Student: The binder here is a nanobody, and the surface it covers is a largely helical stretch of its target, with adjoining strands and loops. The target is a lysozyme inhibitor LprI N-terminal domain-containing protein.

Target sequence: MVFLIVILPIAPAQAMSRYVAVSAGSFFAAAARCEEQNLITPGQAEYLLRALDPYLSKSDKENMATGDAHGKKNSQVFVEAEKKWVSFTPDATSCYRVQGVLDDYRAQLGE

Starting nanobody: DVQLVESGGGLVQPGGSLRLSCAASGFTFSLYTMGWFRQAPGKEREFIGAIAPFTSRTYYAISERGRFTISRDNSKNTLYLQMNSLRPEDTAVYYCAAAERSFITPDRPKVYDYWGQGTLVTVSS

This is the structural model for those sequences.
Amino acid sequence: MVFLIVILPIAPAQAMSRYVAVSAGSFFAAAARCEEQNLITPGQAEYLLRALDPYLSKSDKENMATGDAHGKKNSQVFVEAEKKWVSFTPDATSCYRVQGVLDDYRAQLGE
Amino acid sequence: DVQLVESGGGLVQPGGSLRLSCAASGFTFSLYTMGWFRQAPGKEREFIGAIAPFTSRTYYAISERGRFTISRDNSKNTLYLQMNSLRPEDTAVYYCAAAERSFITPDRPKVYDYWGQGTLVTVSS
Repeated sequence: MVFLIVILPIAPAQAMSRYVAVSAGSFFAAAARCEEQNLITPGQAEYLLRALDPYLSKSDKENMATGDAHGKKNSQVFVEAEKKWVSFTPDATSCYRVQGVLDDYRAQLGE
Repeated sequence: DVQLVESGGGLVQPGGSLRLSCAASGFTFSLYTMGWFRQAPGKEREFIGAIAPFTSRTYYAISERGRFTISRDNSKNTLYLQMNSLRPEDTAVYYCAAAERSFITPDRPKVYDYWGQGTLVTVSS
């Protein structure tokens, strides 16, 4: 999965590739699933999406919505490097990885 | 011009320890997820673990019963793998890998953009 934070306000705004944006959307779907299962603190995915919103193009948001919808419906995440959907089951291990990516996004945002 | 060079491999007795190093150049090391993989003869490449770029959070594919520890020193552009209580089945070529991204799938080799040439670890019984 590709991290969304890649192109933060430190550089000219650039749209993500379609596959990167789909991957990012599916990541936030997985994070929401982890939050629903109380495996990570609630509200983190929503907070980061709001913080990232000013940096997302219209096409980024559309592609992320596609990734989110597919990921939620099928319990999958999109691995951009493989161009494949893979299963995502919220558990201690997978949600620890999700928390790690959320923390990396926060750190890059200066939090 | 990106290079990853593993070192520290060699012959070690069962129960022994080794520390592998991965010297990185040609990219901003502190921004990269770094991973360790290994490949035994005739087997597929196996994920060992990874370390995040910003938080240095570590991820391990299997419980080596606390046997393996990943660390990084951003001031030296170096990734480390400390291996303890080595067993004959740990015999493999060990690879470091780098990706500019954070993942929830650090165990998938294709997410890494750069790979080292590998260092051989032999654990003789």

How do they meet?

Tutor: The binder's CDR2 loop lies along the target helix running from Tyr96 to Gln108, while CDR3 reaches a hydrophobic patch flanked by charged residues. Numbering is sequential along each chain and follows no antibody scheme. All structures and effects come from comparing computed models, and none is measured.

Student: Is the first step, P106T/D107Y, an upgrade over the starting design?

Tutor: No, it's a predicted downgrade. In CDR3, Pro106 rests against target Arg97 and Asp107 forms a salt bridge with it. The variant has no reliable placement on the target. Losing either the charge pair or proline's rigidity could be responsible.

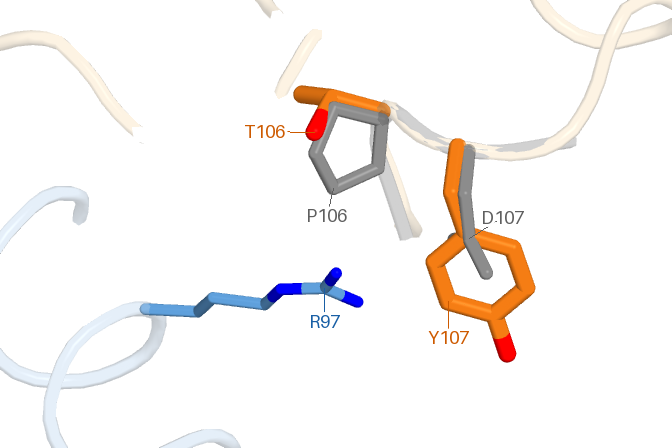
P106T/D107Y overlaid on the starting pose near target Arg97, with old side chains gray, new ones orange and target residues blue. In every panel, a dashed line is a polar contact in that particular model; the text counts only contacts that most of the models share.

Student: Should T58W/I104E be avoided?

Tutor: Yes, predicted binding drops. Binder Ile104 nestles among target Phe27, Val77, Phe88, Arg97, Val98 and Val101, and the backbone of binder Thr58 hydrogen-bonds to target Tyr96. The new contacts are uncertain. A carboxylate in such greasy surroundings is probably costly, though the bulky tryptophan may contribute.

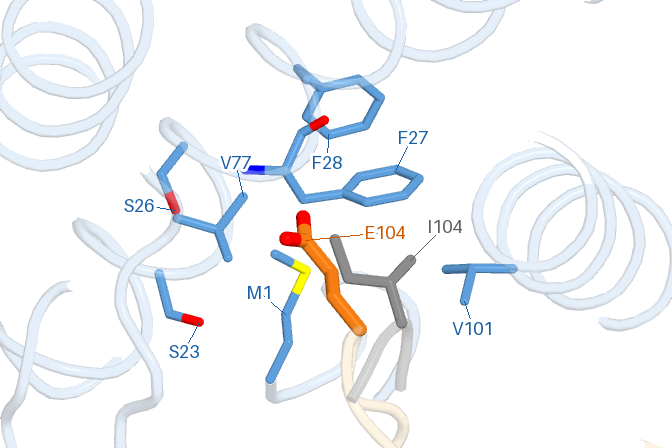
I104E overlaid on the starting pose near target Phe27, Val77 and Val101.

Student: Does S102R raise, lower or preserve binding?

Tutor: It's predicted to lower it. Ser102 in CDR3 touches target Val101 and hydrogen-bonds to target Asp104. Arginine might seem a good partner for that aspartate, but no convincing pose emerges, perhaps because it is too long and charged for the space.

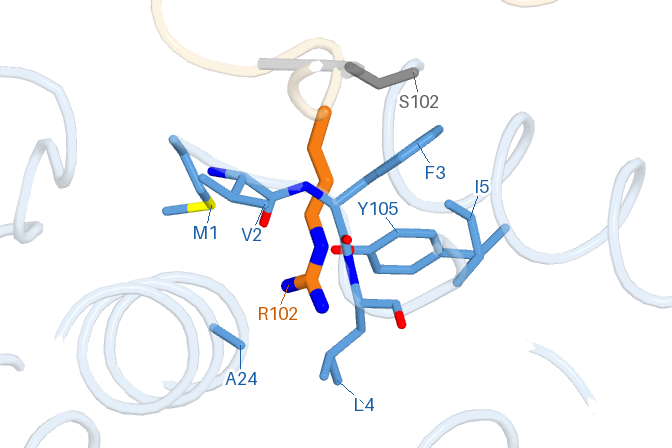
S102R overlaid on the starting pose near target Ile5, Ala24 and Tyr105.

Student: What is the impact of R57V/V111Y on binding strength?

Tutor: Modelled binding strength decreases. Arg57 in CDR2 lies against target Tyr96 and Gly100, hydrogen-bonding to the tyrosine and pairing with target Asp103. Val111 in CDR3 meets target Ala81. Valine cannot supply arginine's polar contacts, but with the variant's placement unresolved, neither substitution can be singled out.

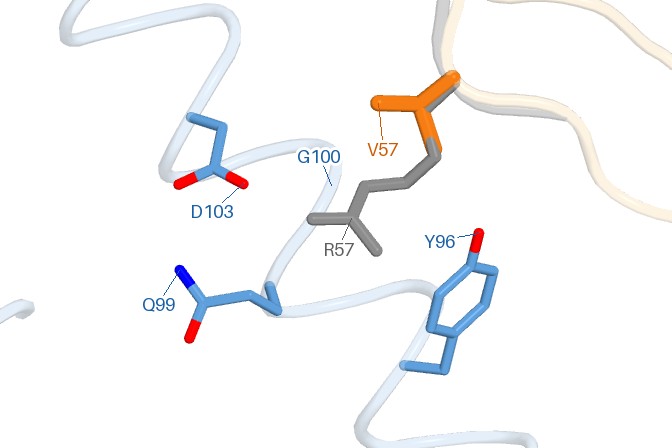
R57V overlaid on the starting pose near target Tyr96, Gly100 and Asp103.

Student: Tell me whether F103Y/T105V affects binding.

Tutor: It seems to: predicted binding weakens. In CDR3, Phe103 only grazes target Val2 and Val101, and Thr105 brushes target Val79. The variant settles into no dependable pose, and such faint starting contacts don't explain the loss.

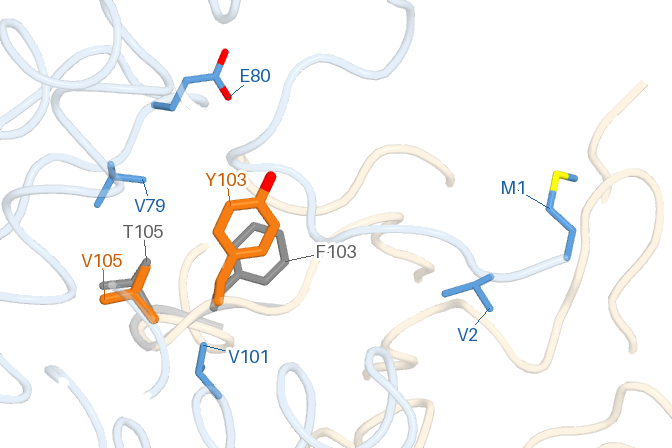
F103Y/T105V with target Val2, Val79, Glu80 and Val101.

Student: How does R57K/R101K affect affinity?

Tutor: Computed affinity decreases, and the binder's position becomes uncertain. Both substitutions keep the positive charge, so the guanidinium group's shape or reach may matter, either where binder Arg57 meets target Tyr96 and Asp103 or where binder Arg101 leans on target Phe3.

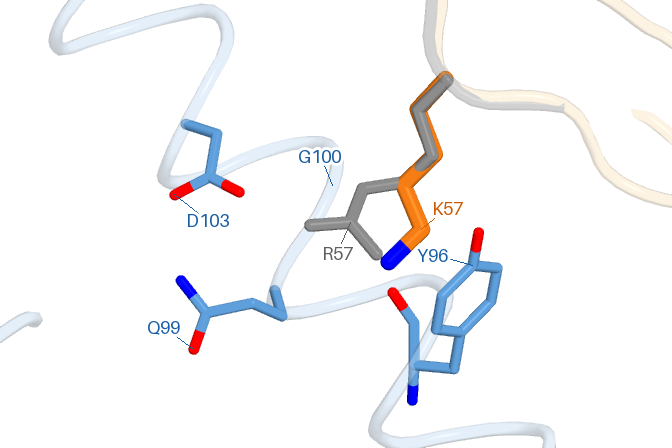
R57K overlaid on the starting pose near target Tyr96 and Asp103.

Student: Is L31T an upgrade over the starting design?

Tutor: Yes, it's a predicted upgrade, and it becomes the working design. Neither leucine nor the smaller, more polar threonine holds a steady target contact from this CDR1 position. Elsewhere, binder Arg57 loses its hydrogen bond to target Tyr96, so the contacts don't account for the gain.

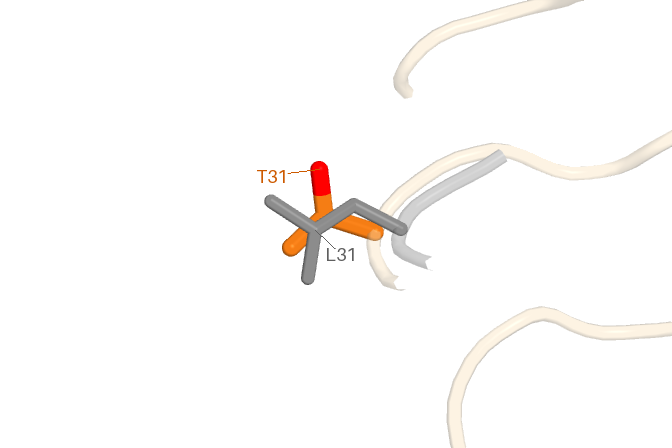
L31T, with no target residue near enough to draw.

Student: Should A52Y be avoided?

Tutor: Yes, predicted binding drops sharply. Ala52 in CDR2 just reaches target Asp104, and the tyrosine variant cannot be placed with confidence. A light contact need not mean spare room: a large ring here may push CDR2 off the helix.

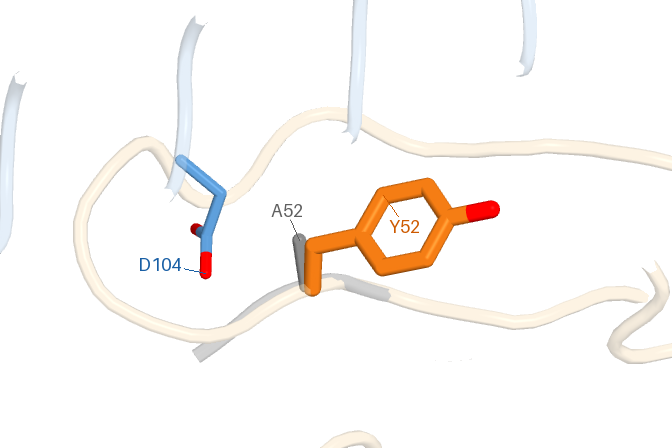
A52Y overlaid on the working design's pose beside target Asp104.

Student: Does F103S raise, lower or preserve binding?

Tutor: It lowers it in the models. Both side chains only skim target Val101. Over in CDR2, however, Phe54 and Thr55 lose their backbone hydrogen bonds to target Asp104, and Thr55 stops packing against it, which suggests an indirect effect on how the loops sit.

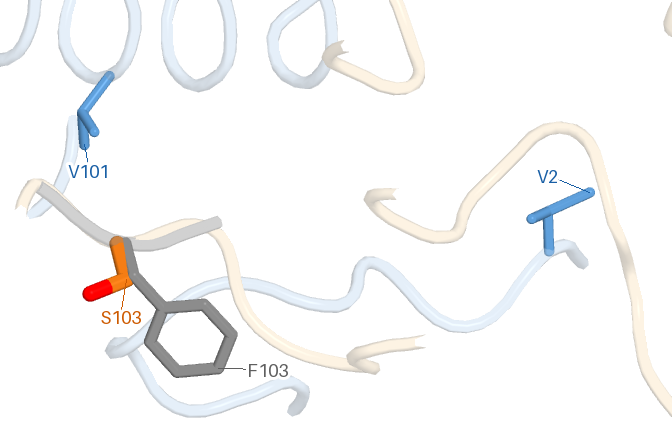
F103S with target Val2 and Val101.

Student: What does E100I do to binding strength?

Tutor: Predicted strength decreases. Glu100 in CDR3 makes only glancing contact with target Val6. Isoleucine looks like a better match for a valine, yet it yields no trustworthy pose, and the contacts leave the reason open.

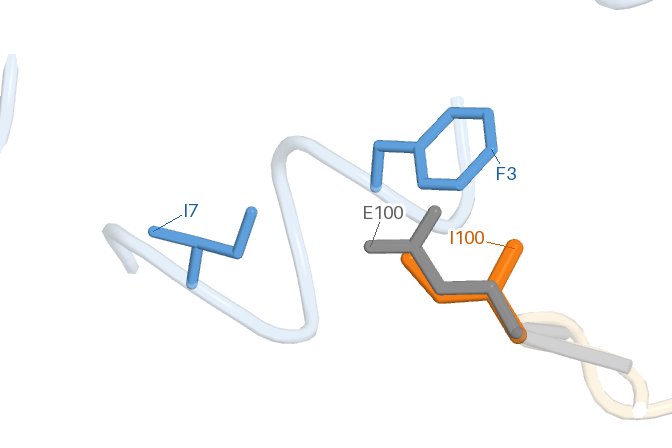
E100I with target Phe3 and Ile7.

Student: Tell me whether S102L/V111I affects binding.

Tutor: It seems to: predicted binding improves greatly, and both join the working design. Binder Leu102 gives up serine's hydrogen bond to target Asp104 and packs against both that residue and Val101. Binder Ile111 sits against target Ala81, which valine only brushes in the preceding design. Fuller nonpolar packing plausibly outweighs the lost bond, though the credit cannot be divided.

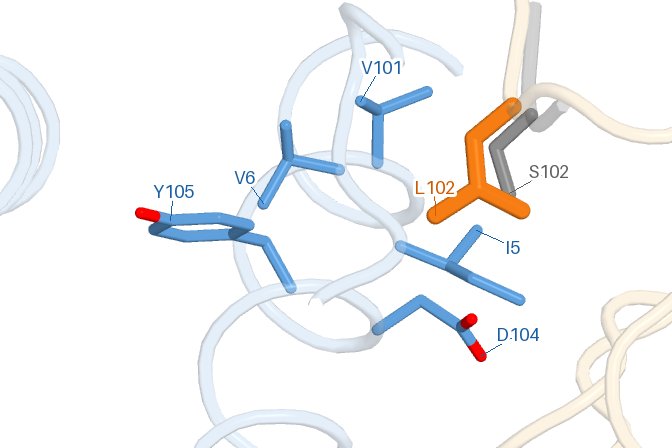
S102L with target Ile5, Val101, Asp104 and Tyr105.

Student: Evaluate the effect of R108W on affinity.

Tutor: Expected affinity falls steeply. Arg108 in CDR3 stretches across target Val79 and Val86 and forms a salt bridge with target Glu82. Tryptophan offers nonpolar surface without the charge, a likely reason that the variant finds no clear pose.

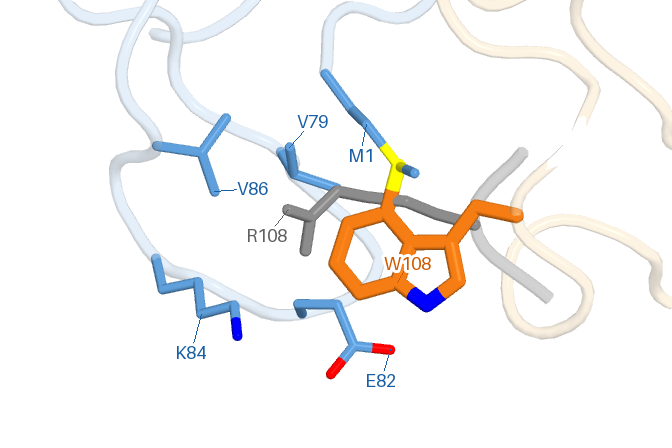
R108W with target Val79, Glu82 and Val86.

Student: Is F103S/T105F an upgrade over the working design?

Tutor: Yes, it's a predicted upgrade, and both are carried forward. Binder Thr105 rests only on target Val79, whereas Phe105 spreads over Val77, Val79 and Val86 on the target's strands. Binder Ser103 still hardly reaches target Val101. Since F103S alone does worse in an earlier background, the ring covering those valines is the likelier source of the gain, though T105F is never tested alone.

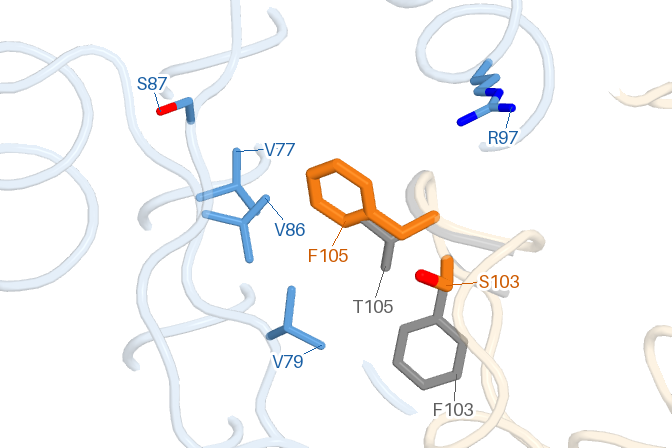
F103S/T105F with target Val77, Val79 and Val86.

Student: Should A52K be avoided?

Tutor: Yes, modelled binding drops heavily. Binder Ala52 sits at the edge of target Asp104, but offering that aspartate a positive partner leaves the pose undetermined. Taken with A52Y, this suggests that size is the constraint here.

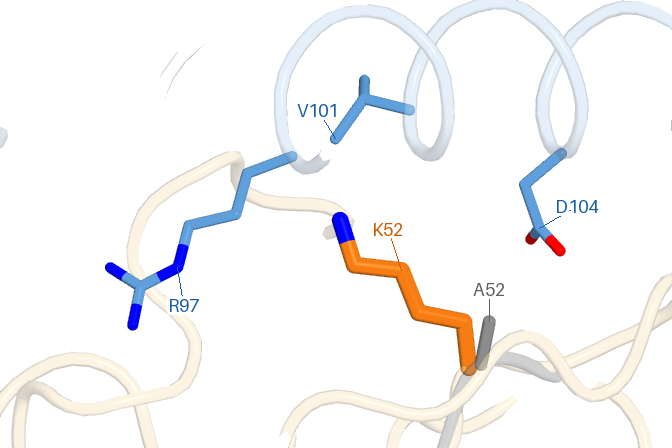
A52K overlaid on the working design's pose near target Arg97, Val101 and Asp104.

Student: Does R57T/Y59H raise, lower or preserve binding?

Tutor: It's expected to lower it. In CDR2, His59 keeps tyrosine's contacts with target Tyr96 and Arg97. Thr57, though, loses target Gly100 and the salt bridge to Asp103, and scarcely meets Tyr96. Binder Phe54 also leaves target Ala107. The contacts point toward position 57 without isolating it.

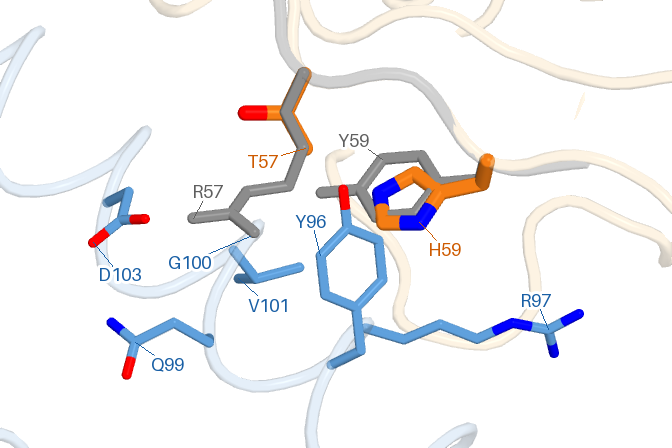
R57T/Y59H with target Tyr96, Arg97, Gly100 and Asp103.

Student: Identify the impact of R57M on binding strength.

Tutor: Computed strength decreases. Methionine preserves the packing against target Tyr96 and Gly100 but cannot pair with Asp103. Binder Thr58 also loses its backbone bond to target Tyr96, and binder Asp107 its salt bridge to target Arg97, although binder Ile111 regains packing on target Ala81. Along with the valine, lysine and threonine variants, this suggests that position 57 needs arginine's shape and charge together.

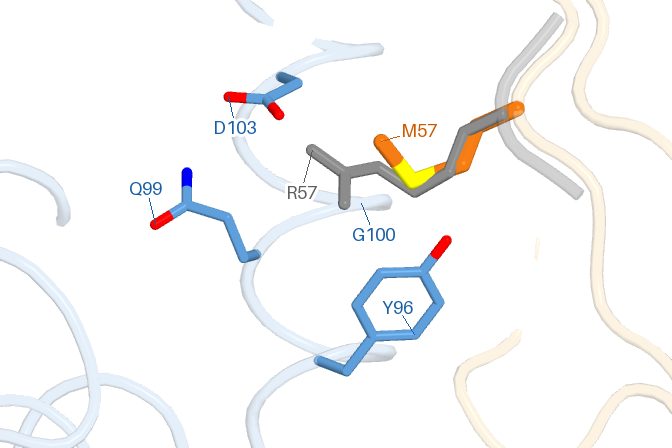
R57M with target Tyr96, Gly100 and Asp103.

Student: Does T55D/I111L affect binding?

Tutor: It seems to: predicted binding weakens severely. Thr55 in CDR2 lies against target Asp103 and Asp104, hydrogen-bonding to the latter, while binder Ile111 lightly touches target Val79 and Ala81. The variant has no credible pose. Repulsion between aspartates is a plausible cause, though the leucine may share the blame.

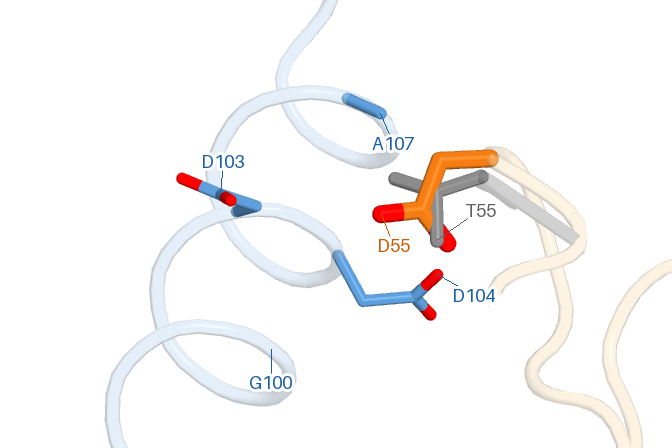
T55D overlaid on the working design's pose near target Asp103 and Asp104.

Student: What effect does I104A/F105I have on affinity?

Tutor: Predicted affinity decreases greatly. Binder Ala104 keeps target Phe27, Arg97 and Val98 but loses Val77, Phe88, Val101 and a backbone hydrogen bond to Arg97. Binder Ile105 retains only target Val79. Contacts shift elsewhere too, with both gains and losses. Shrinking both side chains probably leaves the hydrophobic patch poorly filled.

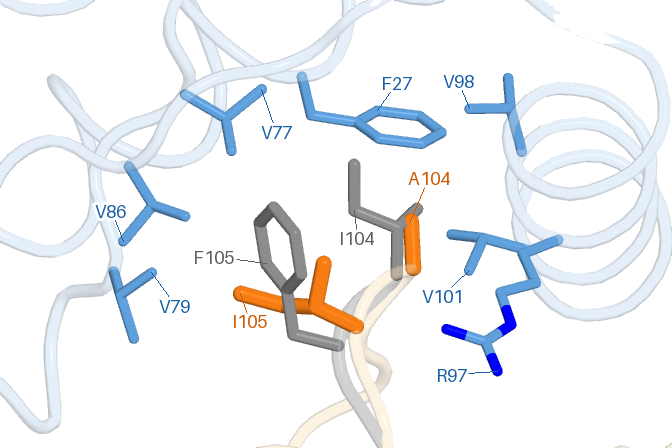
I104A/F105I with target Phe27, Val77, Val79, Val86 and Val98.

Student: Is S103R/F105S an upgrade over the working design?

Tutor: No, it's a large predicted downgrade. Binder Arg103 gains a salt bridge to target Glu80, but binder Ser105 abandons the strand valines and merely grazes target Arg97. Binder Arg108 and Ile111 pick up packing on target Val79 and Ala81, respectively. These gains apparently cannot replace the ring's hydrophobic coverage.

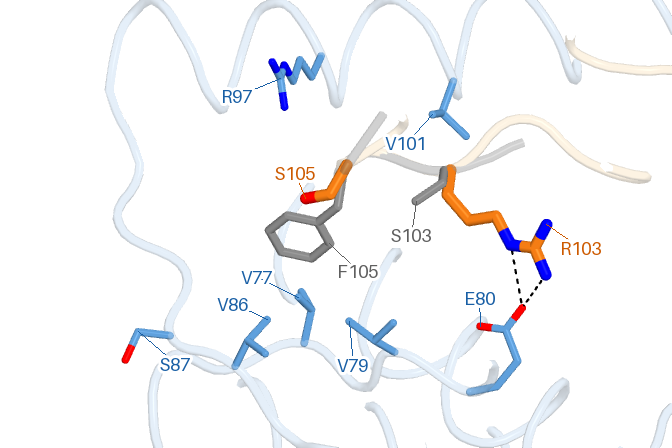
S103R/F105S with target Val77, Val79, Glu80, Val86 and Arg97.

Student: Which design ranks highest overall?

Tutor: The one carrying L31T/S102L/F103S/T105F/V111I. It is predicted to bind far better than the start, and its interface is modelled with confidence.

Its sequence: DVQLVESGGGLVQPGGSLRLSCAASGFTFSTYTMGWFRQAPGKEREFIGAIAPFTSRTYYAISERGRFTISRDNSKNTLYLQMNSLRPEDTAVYYCAAAERLSIFPDRPKIYDYWGQGTLVTVSS

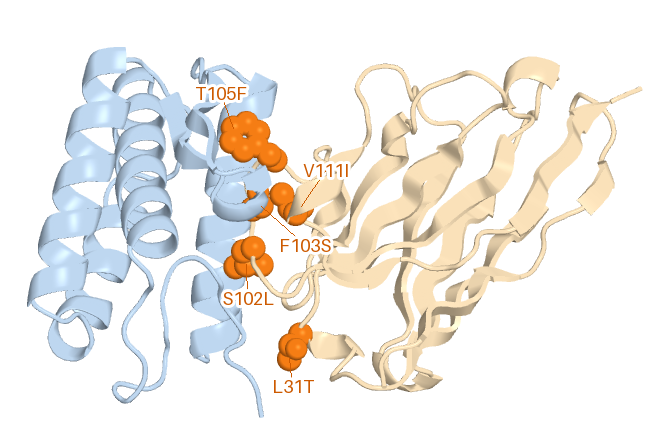
The whole final complex, with the target pale blue, the binder pale orange and the side chains that differ from the start as orange spheres.

Student: So what does this target want from a binder?

Tutor: The predictions favor a hydrophobic center in CDR3: Ile104 in the patch around target Phe27, Phe88 and Val98, Phe105 across the strand valines, and Leu102 against target Ile5, Val101 and Asp104. Around it they favor complementary charges, with binder Arg57 facing target Asp103, binder Asp107 facing target Arg97 and binder Arg108 facing target Glu82. In CDR2 they favor aromatic Phe54 and Tyr59 along the helix, a neutral Thr55 hydrogen-bonding to target Asp104, and a small residue at position 52.

They disfavor bulk at binder position 52, arginine at 102, and replacing Arg57 or Arg108. On the less direct evidence of paired substitutions, they also disfavor acidic residues at 55 or 104 and smaller side chains at 104 and 105, even when a new salt bridge comes in exchange.